User: The target is an ASCH domain-containing protein: MPNNILLLSIKPEYADKILAGKKTVELRRVRTRLEAGDLVLVYVTSPQQILVASLEVERVITENLPQKKKYFWEQVKDKAGITDQDFKQYYQGASLGVAIFFSSINIFDKPIELTTLKKKITDNKSSSKLSLYYRL

The starting nanobody, numbered sequentially along its chain, is: DVQLVESGGGLVQAGGSLRLSCAASGFTFSSHNMYWGRQAPGKGREWVSGISDGGDHTAYASSVKGRFTISRDNAKNTLYLQMNNLKPEDTALYYCAKAYISSSSLDFYWGQGTQVTVSS

Backbone model:
């Protein structure tokens, strides 16, 4: 049973990269409580908030920027699904780099609305059932 | 018109191997990531594996990792799934798929499927 579940909104092209193995890490500029064994639920961004996949967290790293920016990039560059230029732009002026690495991918066959999923998780205590649902 | 035509399914004993093929037409195959999914009797469809447009990245469901290998031949517009050490729980209708992406959605075009039956 995961301790934390993150709801993550991404653009459709990045979701496609995750499903094809091109992207196995998610980059953030803010701290997260995620740890190994936790779950990330992936939504396609506006105007639809449709759950398409869940990802199991392998590990999380955090680096202080700009001091460790080059070191941080070297750890994620082959896994983040972005260019060096996009990385530099995303972290322009940032004080923190956070990378969430994924070990497993489970894709929903049928998209579900965010509100429906939140209710199912809350009402059913359904981390294990959610995992089973994703394999369907 | 996009067409995805799966073949290579059949009946095989547990521990055996099969190689699935998916012939693609109606789009630029080499420009698209491609996927395999499966649907077991009485269950919903699940993602099995994905491969990047160039074939240099792959991903697998944990239930098949180490046993299944996705590959593609862009010159032949064909996607493959090599399935080794098959188990009864691998029994399913297997589909290949391509994504199509709009500003607001990620959707999939699925083939008709090829049946894989693994006997114990």
């Amino acid at each position: 049973m995961p301790n934390n579940i993150l709801l993550l909104s991404i653009k459709p092209e990045y979701a496609d990269k995750i499903l094809a193995g091109k992207k196995t890490v998610e980059l953030r500029r803010v701290r997260t409580r995620l740890e190994a064994g936790d779950l990330v639920l992936v939504y396609v961004t506006s105007p639809q908030q449709i759950l398409v996949a869940s990802l199991e967290v392998e590990r999380v790293i955090t680096e202080n920027l700009p001091q460790k920016k080059k070191y941080f990039w070297e750890q994620v560059k082959d896994k983040a699904g972005i260019t060096d230029q996009d990385f530099k732009q995303y972290y322009q002026g940032a004080s923190l780099g956070v990378a969430i690495f994924f070990s497993s991918i489970n894709i929903f066959d049928k998209p579900i609305e965010l509100t429906t999923l939140k209710k199912k998780i809350t009402d059913n205590k359904s981390s294990s059932k959610l995992s089973l649902y994703y394999r369907l | 018109d996009v067409q995805l035509v799966e073949s290579g399914g059949g009946l095989v004993q547990a521990g055996g191997s099969l190689r699935l093929s998916c012939a693609a037409s109606g789009f630029t195959f080499s420009s698209h990531n491609m996927y395999w999914g499966r649907q077991a009797p009485g269950k919903g469809r699940e993602w099995v594996s994905g491969i990047s447009d160039g074939g240099d990245h792959t991903a697998y469901a944990s239930s098949v990792k180490g046993r299944f290998t996705i590959s593609r031949d862009n010159a032949k517009n064909t996607l493959y799934l090599q399935m080794n050490n098959l188990k009864p729980e691998d029994t399913a209708l297997y589909y290949c798929a391509k994504a199509y992406i709009s500003s607001s959605s990620l959707d999939f075009y699925w083939g008709q499927g090829t049946q894989v039956t693994v006997s114990s």

Expert: Every structure and binding effect discussed here is computed, not measured.

User: What does A99Y do in the binder's CDR3?

Expert: Computed binding goes down. Ala99 only grazes target Asp16, and with tyrosine there is no reliable pose, possibly because the rigid ring does not fit. The starting design remains the baseline.

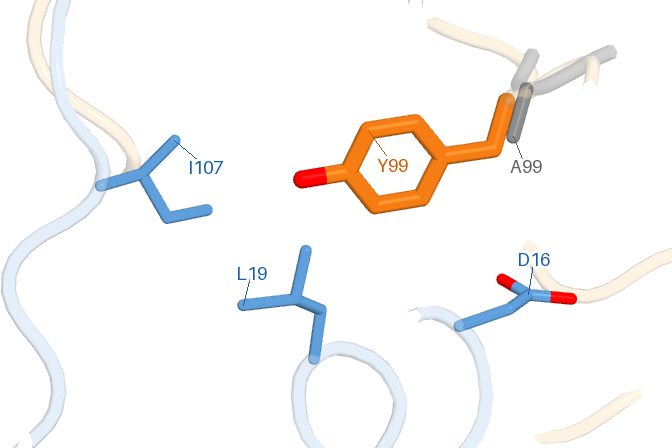
A99Y near target Asp16, Leu19 and Ile107, with the old side chain gray, the new one orange and target residues blue. The close-ups each come from a single predicted structure, whose polar contacts are dashed; a bond that most other predictions lack is treated as absent in the text.

User: What about G50L with T58I in CDR2?

Expert: They send computed binding sharply down. Gly50 and Thr58 lie at the edge of the target's Leu19 to Gly21 stretch. The variant cannot be placed confidently, so one or both larger side chains may crowd it.

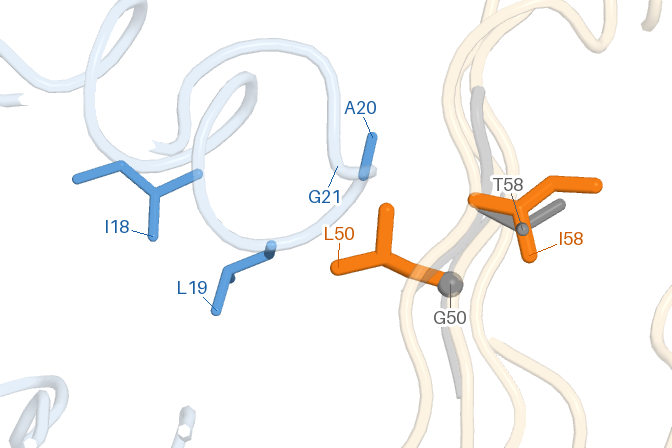
G50L and T58I, overlaid on the baseline pose, beside target Ile18 to Gly21.

User: And S102M, S103T and S104L in CDR3?

Expert: Computed binding drops. Ser102 and Ser103 skim target Pro12, and Ser104 skims target Val44 to Gln48. With bulkier replacements the pose becomes uncertain, and such light contacts do not explain why.

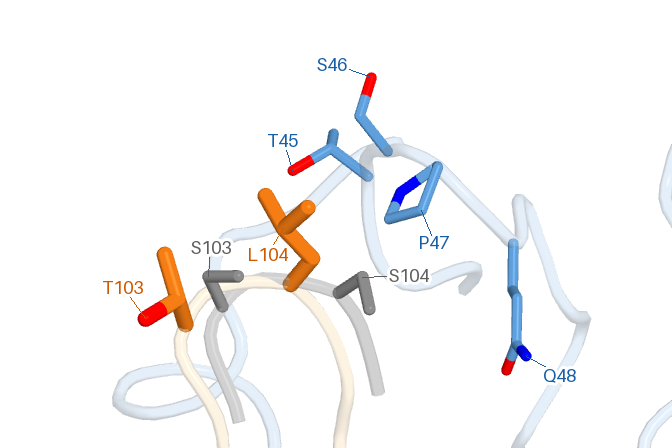
S104L and S103T beside target Thr45 to Gln48.

User: How does a step combining A59L, Y100R and L106P fare?

Expert: Computed binding goes up, making this the baseline. In CDR2, Leu59 packs against target Ala20, Gly21 and Ile105, where alanine made little contact. In CDR3, Pro106 trades leucine's glancing contacts for packing on target Gln48 and Ile50, while Arg100 just reaches target Asp16.

The pose shifts: binder Tyr35 gains target Ile107, and target Asp16 loses hydrogen bonds with binder Asn33 and Tyr35 but gains one from the binder's Ile101 backbone. This step alone cannot apportion the credit.

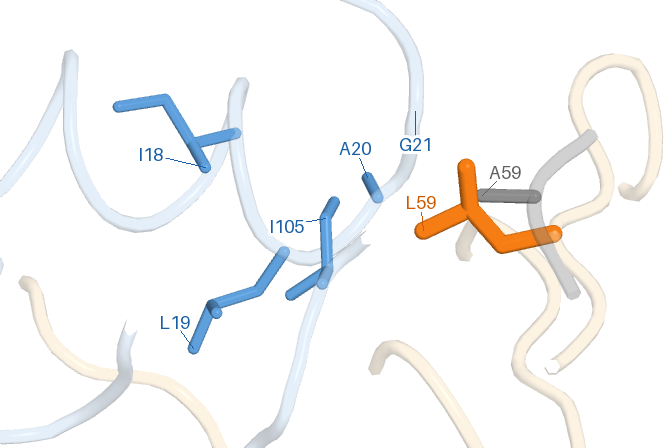
A59L beside target Ala20, Gly21 and Ile105.

User: What happens with L59K?

Expert: Computed binding falls steeply. Leucine's contacts with target Ala20, Gly21 and Ile105 give way to an uncertain pose. Lysine's charge probably suits this largely nonpolar patch poorly.

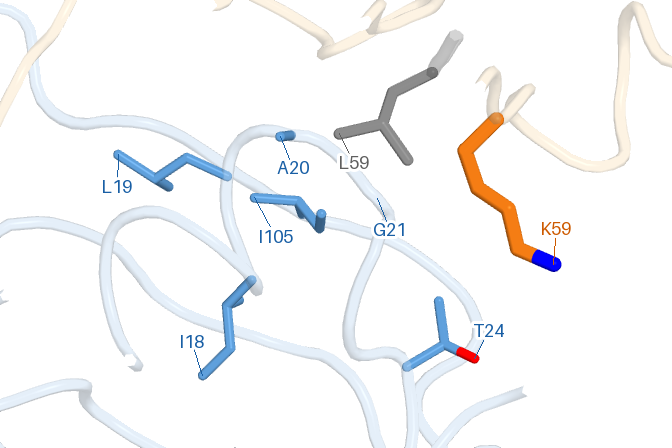
L59K among target Ile18 to Gly21, Thr24 and Ile105.

User: And L59A?

Expert: That lowers computed binding, so Leu59 stays. Alanine hardly reaches the same patch, and binder Tyr35 loses its packing on target Ile107. This isolates a contribution from leucine, likely through its longer hydrophobic reach.

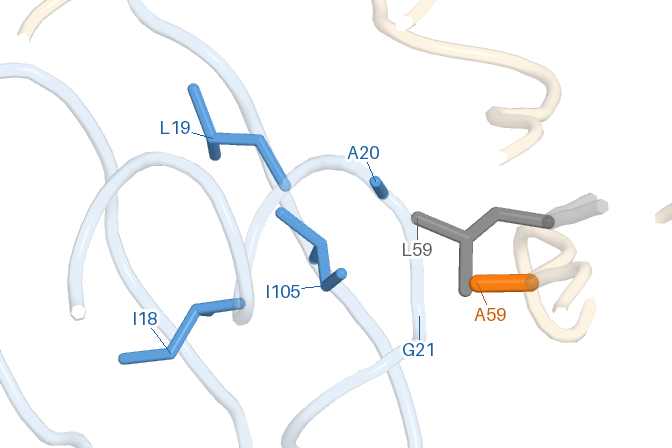
L59A beside target Ala20, Gly21 and Ile105.

User: What comes of S52A with H57G in CDR2?

Expert: Computed binding rises, and both join the baseline. Ala52 rests against target Lys22, which serine only brushed, while Gly57 gives up histidine's packing on target Gly21 and Lys22. The lysine's salt bridge passes from binder Asp53 to Asp56, and binder Trp47 gains target Asn106. Smaller side chains may let the loop settle around the lysine.

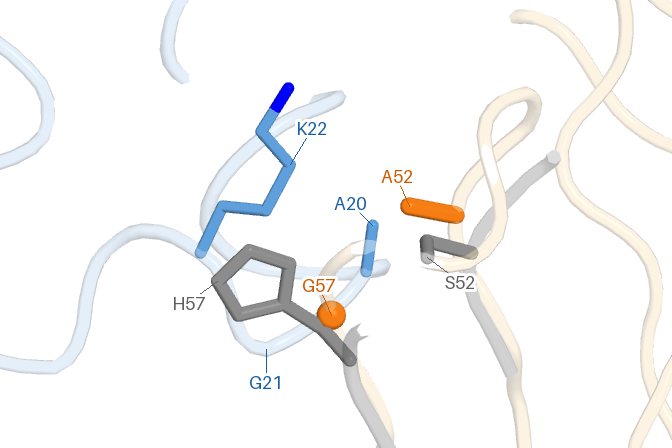
H57G and S52A near target Ala20, Gly21 and Lys22.

User: What about G57L with P106L?

Expert: Computed binding goes far down. Gly57 had little contact, Pro106 lay against target Gln48 and Ile50, and the variant has no dependable pose. Added bulk in CDR2 or lost proline rigidity in CDR3 could be responsible.

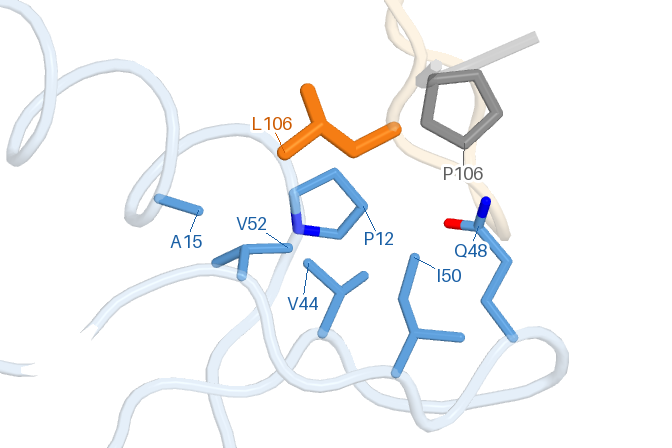
P106L near target Val44, Gln48, Ile50 and Val52.

User: What does A99L do?

Expert: It raises computed binding and is carried forward. Alanine had no steady contact in the baseline, and leucine only brushes target Leu19, but binder Ile101 now also packs on target Val52. The benefit may be indirect, with leucine supporting CDR3 in a way the larger tyrosine could not in the starting design.

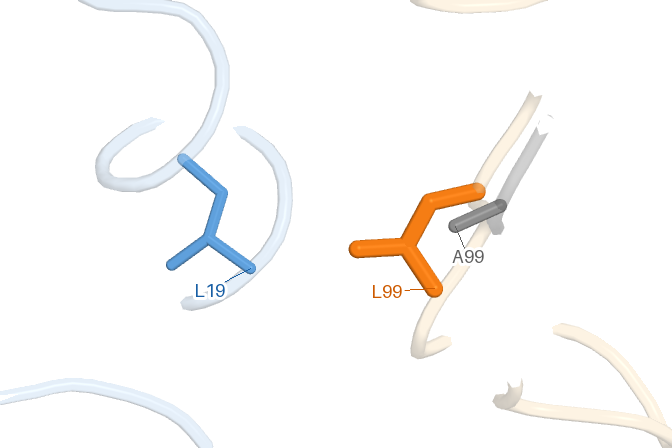
A99L beside target Leu19.

User: And A52V with I101V?

Expert: A large drop in computed binding follows, with no trustworthy pose. Ala52 sat against target Lys22, while Ile101 contacted target Pro12, Ala15, Asp16, Leu19, Val44 and Val52. Valine might crowd the first site or underfill the second.

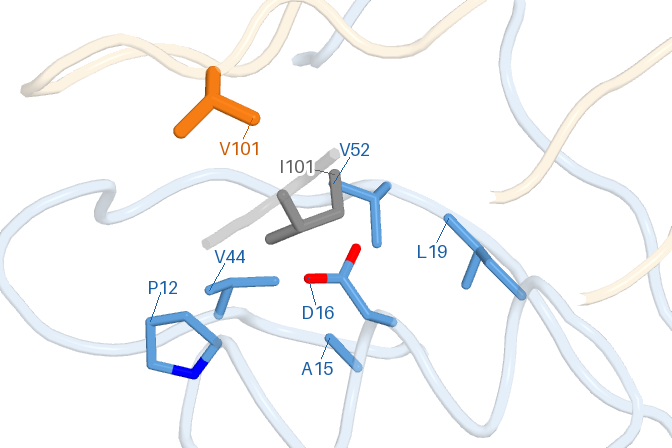
I101V, overlaid on the baseline pose, among target Pro12, Ala15, Leu19, Val44 and Val52.

User: How does I101H fare alone?

Expert: Computed binding plunges, and the binder cannot be placed reliably. Ile101 occupied that mostly hydrophobic site while its backbone hydrogen-bonded to target Asp16 and Gln48. A flat, polar histidine probably matches neither the site's shape nor its chemistry.

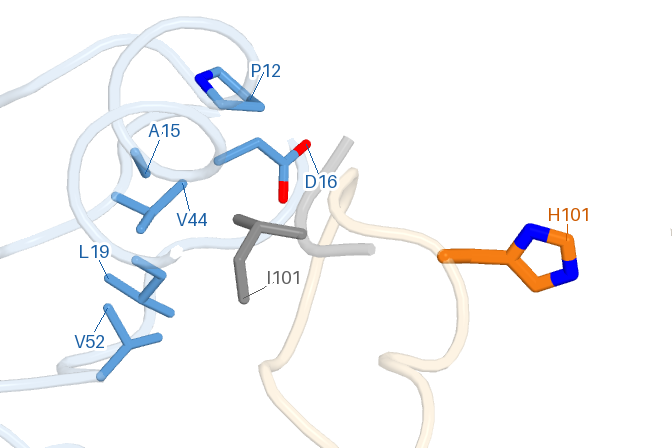
I101H, overlaid on the baseline pose, among target Pro12, Asp16, Leu19, Val44 and Val52.

User: What about G57H with L59A?

Expert: Together they take computed binding sharply down. Restoring these starting residues removes the leucine lying on target Leu19 to Gly21 and Ile105, and returns bulk near target Lys22. No clear pose emerges, and this step does not separate the two effects.

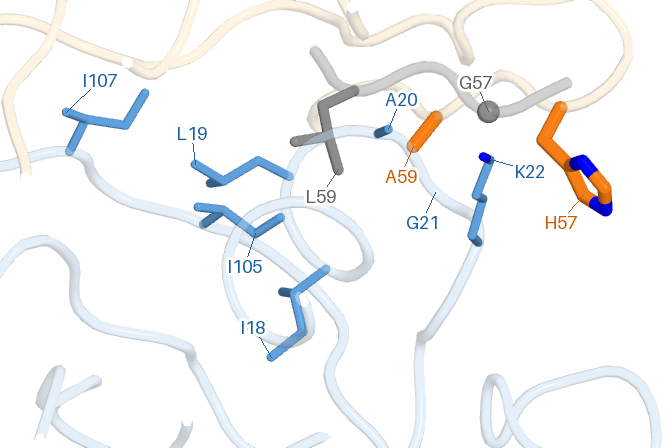
L59A and G57H near target Leu19 to Lys22 and Ile105.

User: And L59A, P106F and D107E together?

Expert: Computed binding goes down. In a shifted pose, Phe106 keeps proline's partners and adds target Pro12, Ala15, Leu19, Val44 and Val52. However, Ala59 only skims leucine's patch, Glu107 loses aspartate's contact with target Pro111, and binder Tyr35 and Trp47 lose some packing. The ring's broad contact apparently does not offset these losses.

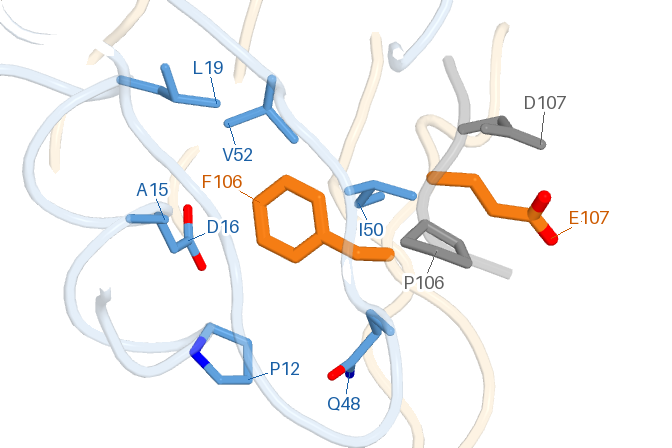
P106F and D107E with target Pro12, Leu19, Gln48, Ile50 and Val52.

User: What do L99R, S103R and F108L do in CDR3?

Expert: Computed binding falls a long way. Arg99 brings a charge near target Leu19, Val52 and Ile107 without packing firmly. Arg103 lacks serine's backbone hydrogen bond to target Gln48, and Leu108 loses phenylalanine's packing on target Ile107 and Asp109. Binder Ile101 also loses its hold on target Val44, Gln48 and Val52. Any of the mutations could be unsettling the loop.

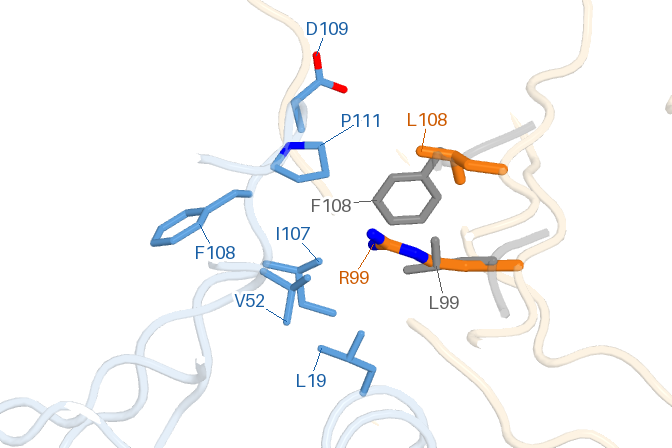
L99R and F108L near target Leu19, Val52, Ile107 and Asp109.

User: What about L59Y with P106M?

Expert: Computed binding drops heavily, leaving no credible pose. Tyrosine may be too big for leucine's place by target Ala20 and Ile105, or methionine too flexible for proline's by target Gln48 and Ile50.

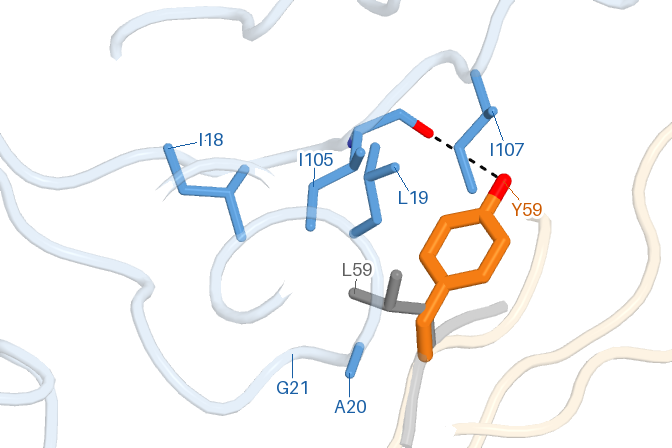
L59Y beside target Ile18 to Gly21, Ile105 and Ile107.

User: And L59A alone on this baseline?

Expert: Computed binding goes far down. Without leucine against target Leu19 to Gly21 and Ile105, the pose is unresolved. The same mutation cost less earlier, suggesting that this interface depends more on Leu59.

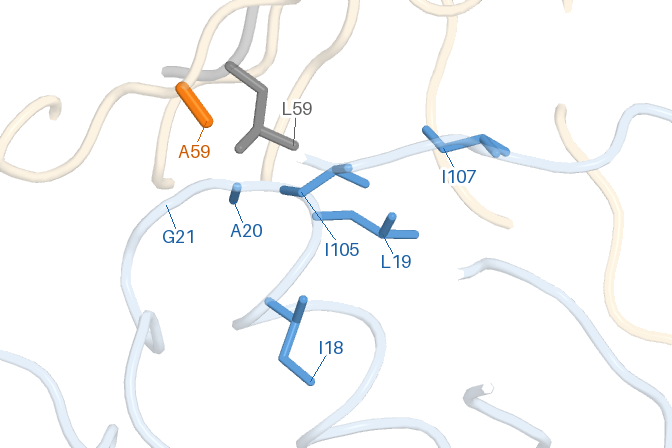
L59A beside target Ile18 to Gly21, Ile105 and Ile107.

User: Which design is best overall?

Expert: The one carrying S52A, H57G, A59L, A99L, Y100R and L106P, with a confidently modelled interface and computed binding far above the start: DVQLVESGGGLVQAGGSLRLSCAASGFTFSSHNMYWGRQAPGKGREWVSGIADGGDGTLYASSVKGRFTISRDNAKNTLYLQMNNLKPEDTALYYCAKLRISSSSPDFYWGQGTQVTVSS

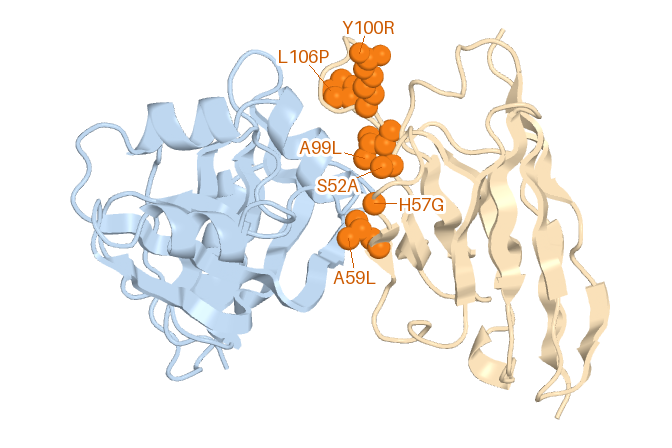
The final complex, with the target pale blue, the binder pale orange and mutated side chains as orange spheres.

User: What does this target want from a binder?

Expert: The predictions favor two aliphatic anchors: Ile101 in the site lined by target Pro12, Ala15, Leu19, Val44 and Val52, and Leu59 against target Leu19 to Gly21 and Ile105. The binder's aromatic Tyr35, Trp47 and Phe108 surround target Ile107. Polar contacts complete the modelled interface, with CDR3 hydrogen bonds to target Asp16 and Gln48, and salt bridges from binder Asp56 to target Lys22 and binder Arg45 to target Asp109.

They also favor leucine at binder position 99, small residues at 52 and 57, and proline at 106, though the last three were only changed in combinations. They argue against alanine or lysine at 59, histidine at 101 and tyrosine at 99, and, from grouped mutations only, against extra bulk at 50, 58 and 102 to 104.